# A nanobody against a DUF1844 protein from Desulfobacteraceae

The binder covered one face of a helix in this DUF1844 domain-containing protein, the loops on either side of it, and part of a second helix. The surface mixed nonpolar side chains with serines and several acidic groups. All structures and binding effects described here were computed, not measured.

Target sequence: MSEGKGFTMKNGQGPSGKGKKMPTVDFSTFILSLYSSALVQLGEMEDPTTGQKGKNLDLGRQTIDMIVMLEEKTRGNLDNDEANLIKSLVHEVRLAFVRAKG

Starting nanobody: EVQLQASGGGLVQAGGSLRLSCAASRSVVSNYTIGWYRQAPGKQRELVASITSRDLKIYPDSVKGRFAISRDNAENTVYLQMNSLKPEDTAVYYCNTIYAFPNDFWGQGTQVTVSS

Predicted starting complex, target first:
């Protein structure tokens, strides 16, 4: 399975990855992954795959806009923990953007 | 490439406690969002705790009040303190970074078995 699909190019590789098992997608995991991606794009977090920091403010802004849109679209449909999480992450990523602009 | 290794599992009676450790191959735990996941036989892997670089901690209702995630940057390790364990907590537990979903590499998990 390698043709134009999905989230991964590597399935069940190596002994420690035997029988590859993906986490169940939930809102908190998804929004945390977007938050981490934004921090990488803004240069605040090292990219875990390359081990390097870079900065792409346009891409970072786009990711922030996705998080903000998700907060708006999910309003009234989240449990308390999810709602508190995304509210906190929107605040933090906006501050990270200000820091990245510098 | 960051490699994470979970350890500290074992057999414990219901109501007991265990502390799991997630050690990184290099000094990066302060910089990443780290999640603890578990997978019971025949079930999908599920998130049971996460911690951001700003120490925001997240737990699903099934473990809230019983599990506590923490980070020790000097030891480059993330911990999962599990208290008041129940038989339904029996699973293999994994830790990984939460970044650019989904994650492709999972190290060996650590087995937690809770007997009634």
């Amino acid at each position: 399975m390698s043709e134009g699909k999905g989230f991964t190019m590597k399935n069940g590789q190596g002994p420690s990855g035997k029988g590859k098992k993906m986490p169940t997608v939930d809102f908190s995991t998804f929004i945390l992954s977007l938050y981490s991606s934004a921090l990488v794009q803004l240069g605040e977090m090292e990219d875990p795959t390359t081990g390097q920091k870079g900065k792409n403010l346009d891409l970072g802004r786009q990711t922030i806009d996705m998080i903000v849109m998700l907060e708006e679209k999910t309003r009234g449909n989240l449990d308390n923990d999810e709602a508190n999480l995304i509210k906190s992450l929107v605040h933090e990523v906006r501050l990270a953007f200000v820091r990245a602009k510098g | 490439e960051v490699q994470l290794q979970a350890s500290g599992g074992g057999l414990v009676q219901a109501g007991g406690s265990l502390r799991l450790s997630c050690a990184a191959s290099r000094s990066v735990v302060s910089n990443y969002t780290i999640g603890w996941y578990r997978q019971a036989p025949g079930k999908q892997r599920e998130l049971v705790a996460s911690i951001t670089s700003r120490d925001l901690k997240i737990y699903p209702d099934s473990v809230k009040g019983r599990f506590a995630i923490s980070r020790d940057n000097a030891e480059n390790t993330v911990y999962l303190q599990m208290n008041s364990l129940k038989p339904e907590d029996t699973a293999v537990y994994y830790c990984n970074t939460i970044y650019a979903f989904p994650n492709d590499f999972w190290g060996q998990g650590t087995q937690v078995t809770v007997s009634s």

Numbering runs sequentially along each chain, without an antibody numbering scheme. Every edit was made in the binder, on the running best.

## The helix face and its flanks

The first variant changed asparagine 31 to serine and threonine 33 to valine in CDR1, and arginine 54 to threonine in CDR2. Asn31 had rested on target Met45, Thr33 had hydrogen-bonded to target Ser36, and Arg54 had sat near the like-charged target Arg99. The edits were expected to enhance affinity and were carried forward. Ser31 made only light contact, Val33 packed on target Leu32 and Tyr35, and Thr54 hydrogen-bonded to target Glu92. Relieved repulsion and better nonpolar packing may both have helped.

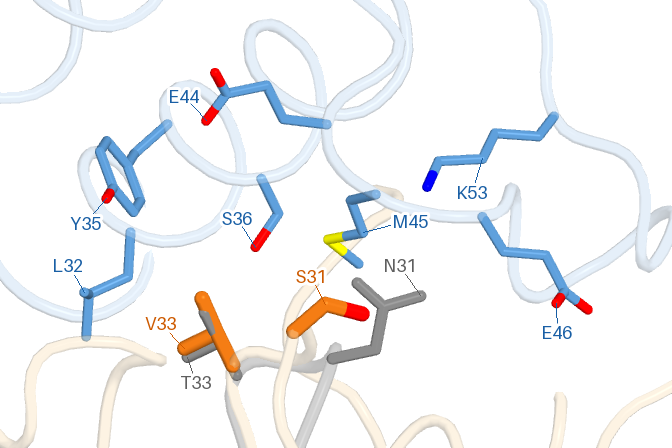
Threonine 33 to valine and asparagine 31 to serine near target Leu32, Tyr35, Ser36 and Met45, with old side chains gray, new ones orange and target residues blue. Only one of the repeated predictions is pictured each time, with dashes for its possible hydrogen bonds; some don't hold up in repeat predictions, and the text doesn't count them.

Next came serine 50 to aspartate in CDR2, with tyrosine 99 to serine and aspartate 104 to serine in CDR3. Ser50 had grazed target Leu32, and Asp104 had touched target Met22. Tyr99 had covered target Ser36, Ser37, Val40, Asp47 and Pro48, hydrogen-bonding to Asp47. This variant was expected to reduce affinity sharply. No reliable binding arrangement emerged, so losing the broad aromatic contact was only a plausible cause.

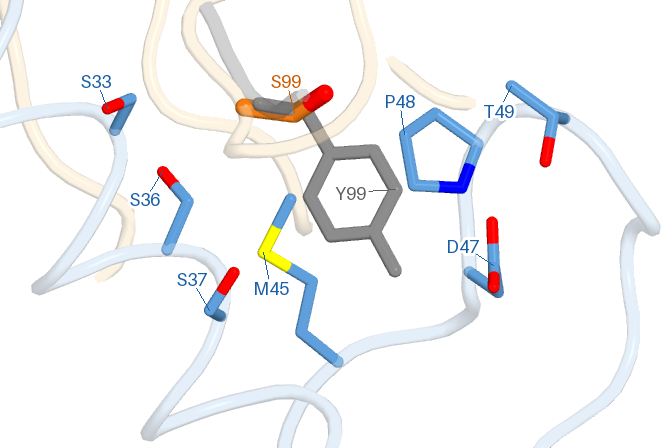
Tyrosine 99 to serine near target Ser36, Ser37, Asp47 and Pro48.

Tyrosine 99 to asparagine was paired with asparagine 103 to phenylalanine, at a CDR3 position that had brushed target Met22 and Pro23. A large reduction in affinity was expected. Phe103 packed on target Pro23, but Asn99 made only a backbone hydrogen bond to target Ser33, probably being too small and polar to replace the ring.

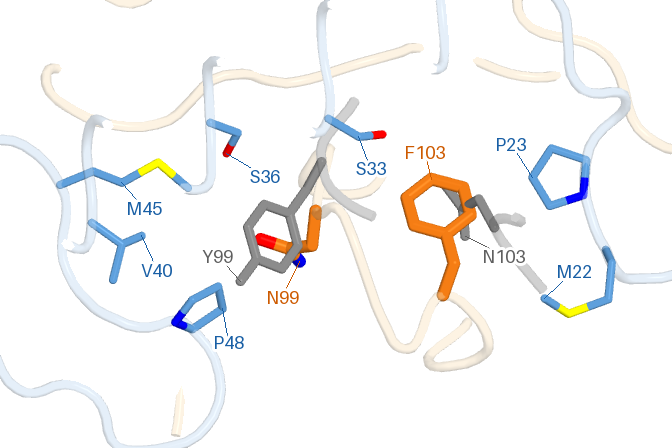
Tyrosine 99 to asparagine and asparagine 103 to phenylalanine, with target Pro23, Ser33, Val40 and Pro48.

Another variant combined serine 53 to isoleucine and isoleucine 58 to valine in CDR2 with asparagine 103 to leucine. Ser53 had grazed target Tyr35, Ile58 had packed on target Leu32 and Leu85, and Asn103 had lain near target Met22. Expected to enhance affinity, it became the running best. Ile53 reached target Leu39 and Met45, Val58 kept target Leu85, and Leu103 remained peripheral. Binder Val2 also engaged target Pro48. The added nonpolar packing probably helped, and the gain came even though binder Tyr99 lost its hydrogen bond.

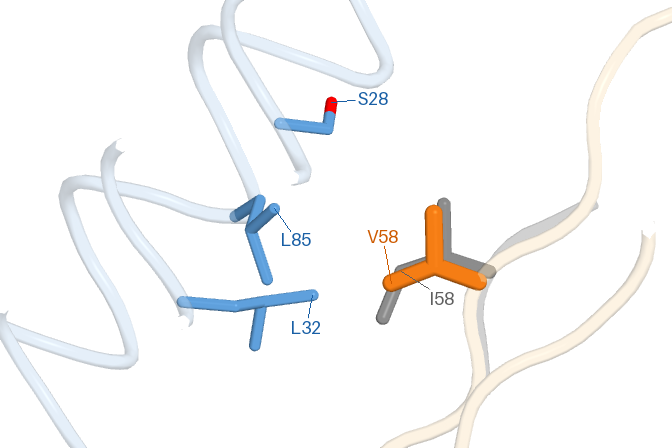
Isoleucine 58 to valine beside target Ser28, Leu32 and Leu85.

## The loop around target Pro48

Tyrosine 32 to proline, valine 33 to isoleucine and threonine 97 to serine were tried together. Tyr32 had hydrogen-bonded to target Glu46 and packed on it and Pro48, Val33 had touched target Tyr35, and Thr97 had touched target Pro48. The set was expected to reduce affinity greatly. Ile33 packed on target Tyr35 and Ser36, but Pro32 and Ser97 made no lasting contact, and binder Val2 and Ser31 also left the loop. That lost grip was the likely cost.

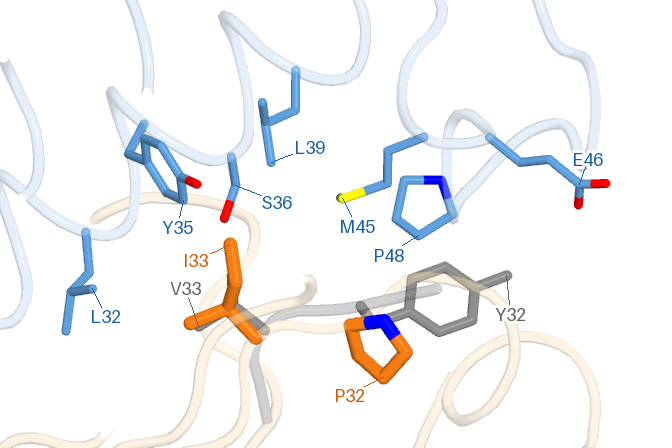
Valine 33 to isoleucine and tyrosine 32 to proline, with target Tyr35, Ser36, Glu46 and Pro48.

Tyrosine 99 to leucine came with aspartate 104 to serine. Tyr99 had bridged the target's helix and loop, while Asp104 now had no stable contact. Here too, the expected reduction in affinity was large. Leu99 touched only target Pro48, and Ser104 made no stable contact, suggesting that a greasy side chain at 99 was insufficient without the ring's reach.

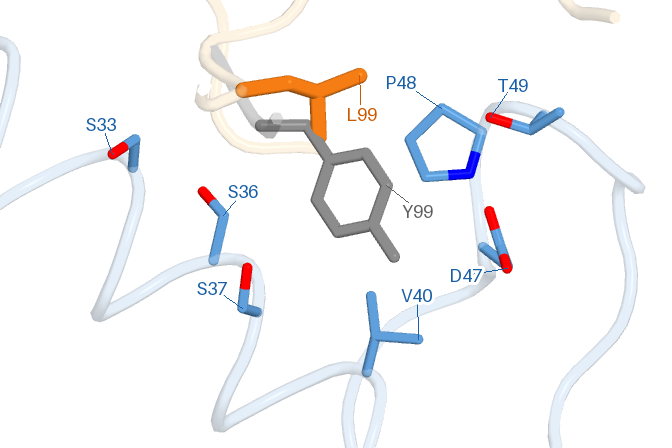
Tyrosine 99 to leucine among target Ser36, Ser37, Val40 and Pro48.

Serine 31 to glutamine, valine 33 to aspartate and tyrosine 99 to serine replaced residues that had packed on target Glu46, Tyr35 and the helix-loop junction, respectively. Together they were expected to reduce affinity steeply. Gln31 hydrogen-bonded to target Lys53 and Asp33 to target Ser36, while Ser99 merely brushed target Ser33. The new bonds apparently could not offset the missing ring and a charge placed beside nonpolar groups.

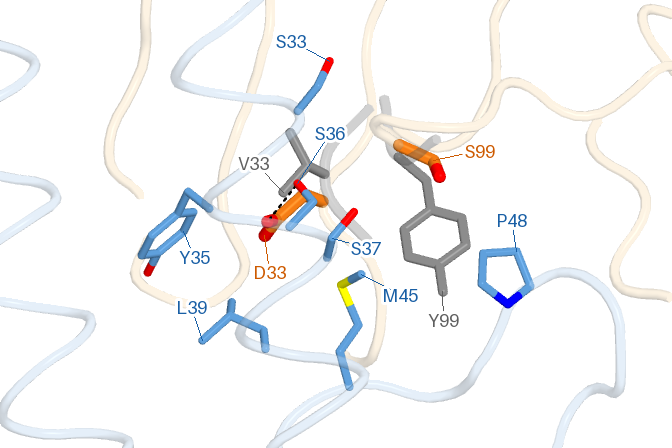
Tyrosine 99 to serine and valine 33 to aspartate, with target Tyr35, Ser36, Met45 and Pro48.

## The helix from target Thr29 to Leu39

In CDR3, alanine 100 to phenylalanine was combined with phenylalanine 101 to proline. Ala100 had made no stable contact, and Phe101 had rested on target Ser33. The pair was expected to enhance affinity and was kept in the running best. Phe100 packed on target Phe30, Ser33 and Leu34, with backbone hydrogen bonds to Ser33 and Ser37. The ring appeared better placed at 100. Pro101 made no lasting contact, though it may have stiffened the loop.

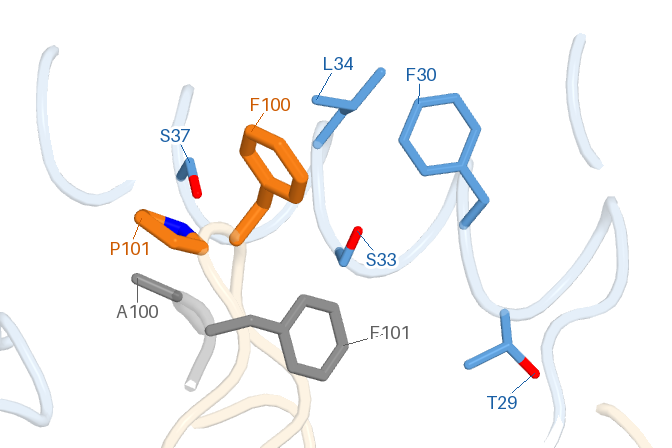
Alanine 100 to phenylalanine and phenylalanine 101 to proline, with target Phe30, Ser33, Leu34 and Ser37.

The following variant changed valine 28 to threonine, valine 33 to threonine and isoleucine 53 to threonine. Val28 had lacked steady contacts, Val33 had packed on target Tyr35 and Met45, and Ile53 on target Leu39 and Met45. It was expected to reduce affinity. Thr28 grazed target Glu46, Thr33 hydrogen-bonded to target Ser36, and Thr53 only skimmed target Tyr35 and Leu39. Hydroxyls seemed a poor exchange for nonpolar packing here.

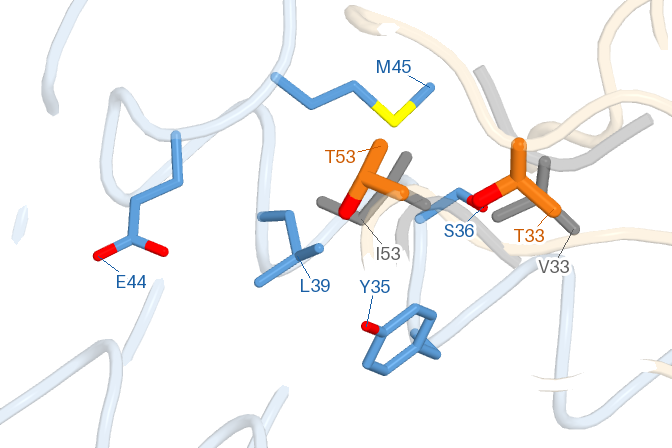
Valine 33 to threonine and isoleucine 53 to threonine near target Tyr35, Ser36, Leu39 and Met45.

Tyrosine 99 to glutamate and phenylalanine 100 to tyrosine altered the rings lying against target Val40 and Phe30, respectively. Affinity was expected to fall a long way. Tyr100 retained the packing, though not the backbone bond to target Ser33, whereas Glu99 kept only target Pro48. Position 99 was the likelier cause, perhaps worsened by a negative charge near target Asp47.

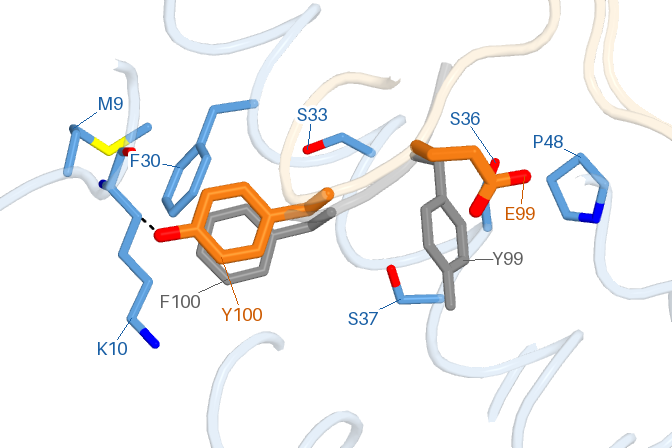
Tyrosine 99 to glutamate and phenylalanine 100 to tyrosine, with target Phe30, Ser33, Ser37 and Pro48.

## The edges of the site

Serine 31 to asparagine, serine 50 to glutamate and leucine 103 to glutamine came next. Ser31 had packed on target Glu46, Ser50 had grazed target Leu32, and Leu103 had brushed target Pro48 and Thr49. The combination was expected to reduce affinity. Glu50 hydrogen-bonded to target Thr29 and Gln103 to target Thr49, but Asn31 sat loosely, and binder Val33 and Leu56 lost target Met45 and Leu85. Burying a carboxylate against target Leu32 may have cost more than the bonds returned.

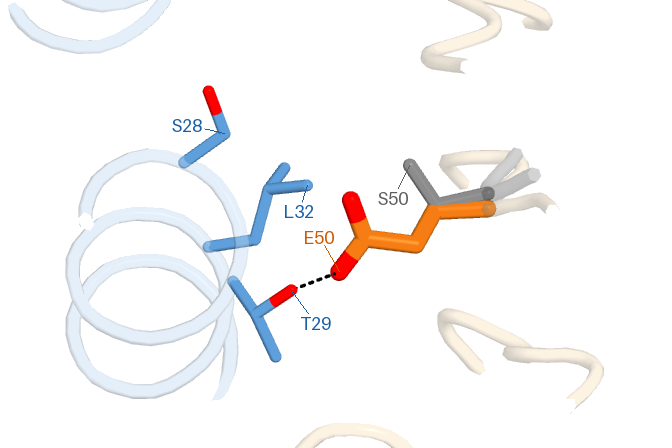
Serine 50 to glutamate beside target Ser28, Thr29 and Leu32.

Tyrosine 32 to arginine was joined by threonine 54 to proline and aspartate 104 to valine. Tyr32 and Thr54 had hydrogen-bonded to target Glu46 and Glu92, respectively, and Asp104 had grazed target Lys18. The expected result was much reduced affinity. Arg32 touched only target Pro48, Pro54 packed on target Glu92 without bonding, and Val104 made no stable contact. Losing both bonds, along with the loop contacts of binder Val2 and Ser31, probably outweighed a new salt bridge from binder Arg26 to target Glu46.

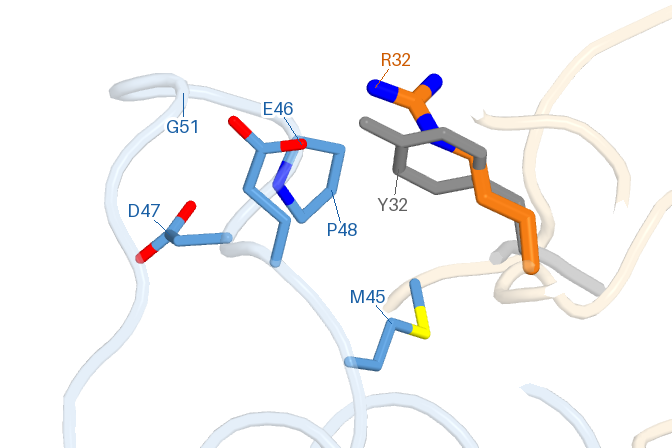
Tyrosine 32 to arginine near target Glu46, Asp47 and Pro48.

## The nonpolar patches along the helices

Isoleucine 53 to proline, phenylalanine 100 to tryptophan and leucine 103 to alanine were made together. Ile53 had covered target Leu39 and Met45, Phe100 had covered target Phe30, Ser33 and Leu34, and Leu103 had lightly touched target Pro48 and Thr49. These edits were expected to reduce affinity. Pro53 made only glancing contact, Ala103 none that lasted, and Trp100 kept just the backbone bond to target Ser37. Thinner packing overall was the probable reason.

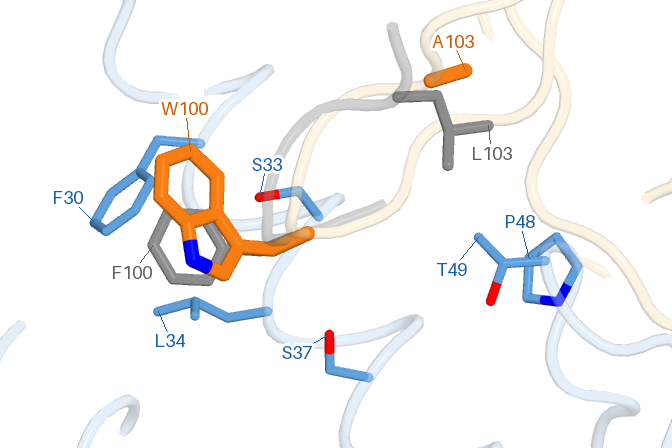
Phenylalanine 100 to tryptophan and leucine 103 to alanine, with target Phe30, Leu34, Ser37 and Pro48.

In CDR2, serine 50 to tyrosine and threonine 52 to leucine enlarged residues that had grazed target Leu32 and packed on target Tyr35, respectively. A severe reduction in affinity was expected. Tyr50 packed on target Leu32 and Leu85, but Leu52 left target Tyr35, and binder Thr54 and Leu56 lost target Glu92 and Leu85. The added bulk may have pushed CDR2 off the second helix.

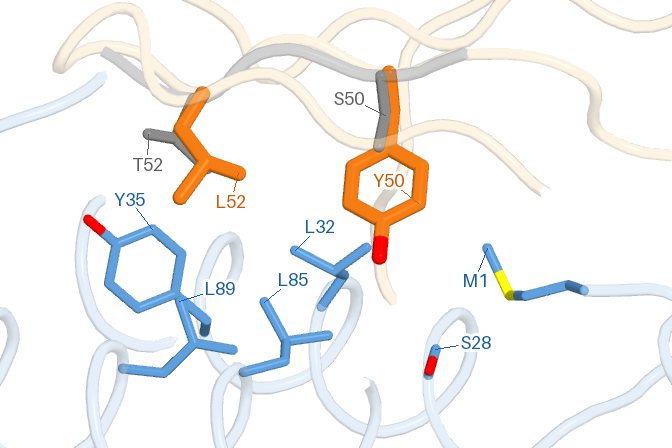
Serine 50 to tyrosine and threonine 52 to leucine among target Leu32, Tyr35, Leu85 and Leu89.

Isoleucine 53 to proline and phenylalanine 100 to tryptophan, at the target's Leu39 and Phe30 patches, were tried again with serine 30 to glycine, at a position without stable contacts. Affinity was expected to stay about the same, and the running best stood. Gly30 remained unengaged, Pro53 packed on target Leu39, and Trp100 reproduced the phenylalanine's contacts. Tryptophan could therefore fit. Keeping binder Leu103 may have mattered, but its light contacts did not explain the difference from the earlier variant.

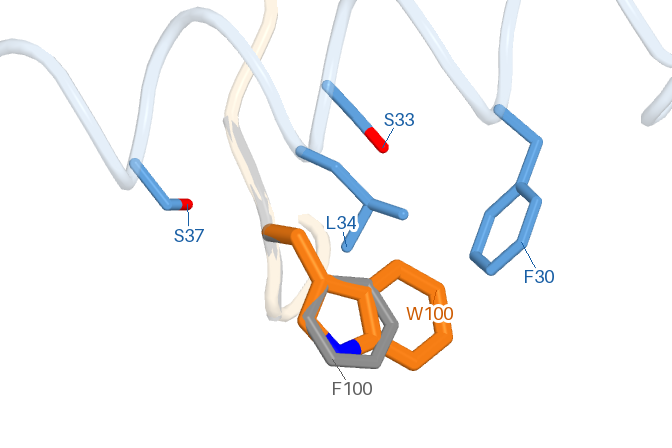
Phenylalanine 100 to tryptophan against target Phe30, Ser33, Leu34 and Ser37.

Valine 33 to alanine was combined with isoleucine 98 to phenylalanine and tyrosine 99 to proline. Val33 had packed on target Tyr35 and Met45, Ile98 on target Leu32 and Ser33, and Tyr99 across the helix-loop junction. The variant was expected to reduce affinity heavily. The binder shifted: Ala33 sat loosely, Phe98 kept target Leu32 and its backbone bond to Ser36, and Pro99 made only a backbone bond to target Ser33. Losing the tyrosine again probably contributed.

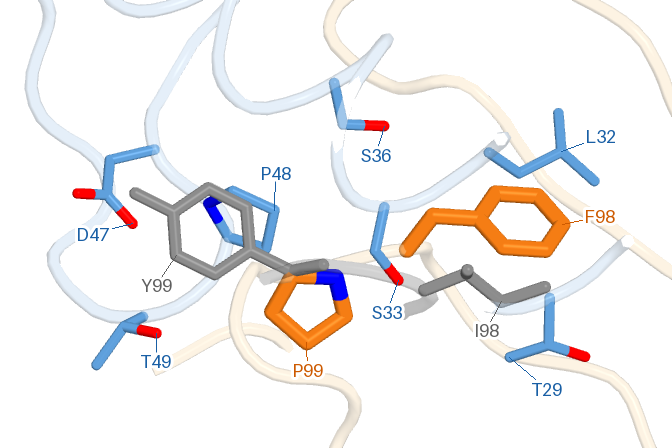
Tyrosine 99 to proline and isoleucine 98 to phenylalanine, with target Leu32, Ser33, Ser36 and Pro48.

## What the target wants from a binder

The overall best was the variant that introduced Phe100 and Pro101, on top of Ser31, Val33, Ile53, Thr54, Val58 and Leu103. Its interface was modelled with confidence, and it was expected to enhance affinity greatly over the start.

Final nanobody: EVQLQASGGGLVQAGGSLRLSCAASRSVVSSYVIGWYRQAPGKQRELVASITITDLKVYPDSVKGRFAISRDNAENTVYLQMNSLKPEDTAVYYCNTIYFPPLDFWGQGTQVTVSS

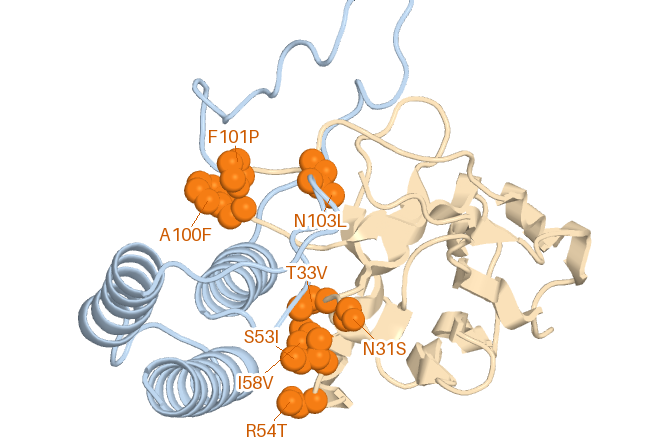
The final complex, with the target pale blue, the binder pale orange and side chains that differ from the start as orange spheres.

No edit was tested alone, so these preferences are inferred from combinations. The predictions favored aromatic side chains at three binder positions: tyrosine at 99 between target Ser36, Ser37, Val40 and Pro48, tyrosine at 32 on target Glu46 and Pro48, and phenylalanine, or possibly tryptophan, at 100 on target Phe30 and Leu34. Every variant that replaced either tyrosine was expected to bind far more weakly.

Around those rings, the predictions favored binder Val33 and Ile53 on the patch formed by target Tyr35, Leu39 and Met45, binder Ile98 and Val58 on target Leu32, and a neutral hydrogen-bond donor at 54 for target Glu92. The binder's framework Tyr37, Gln44, Arg45 and Trp106 held target Pro23 in the final model. The predictions argued against bulk at binder positions 50 and 52, acidic side chains at 33, 50 or 99, and giving up nonpolar packing for extra hydrogen bonds.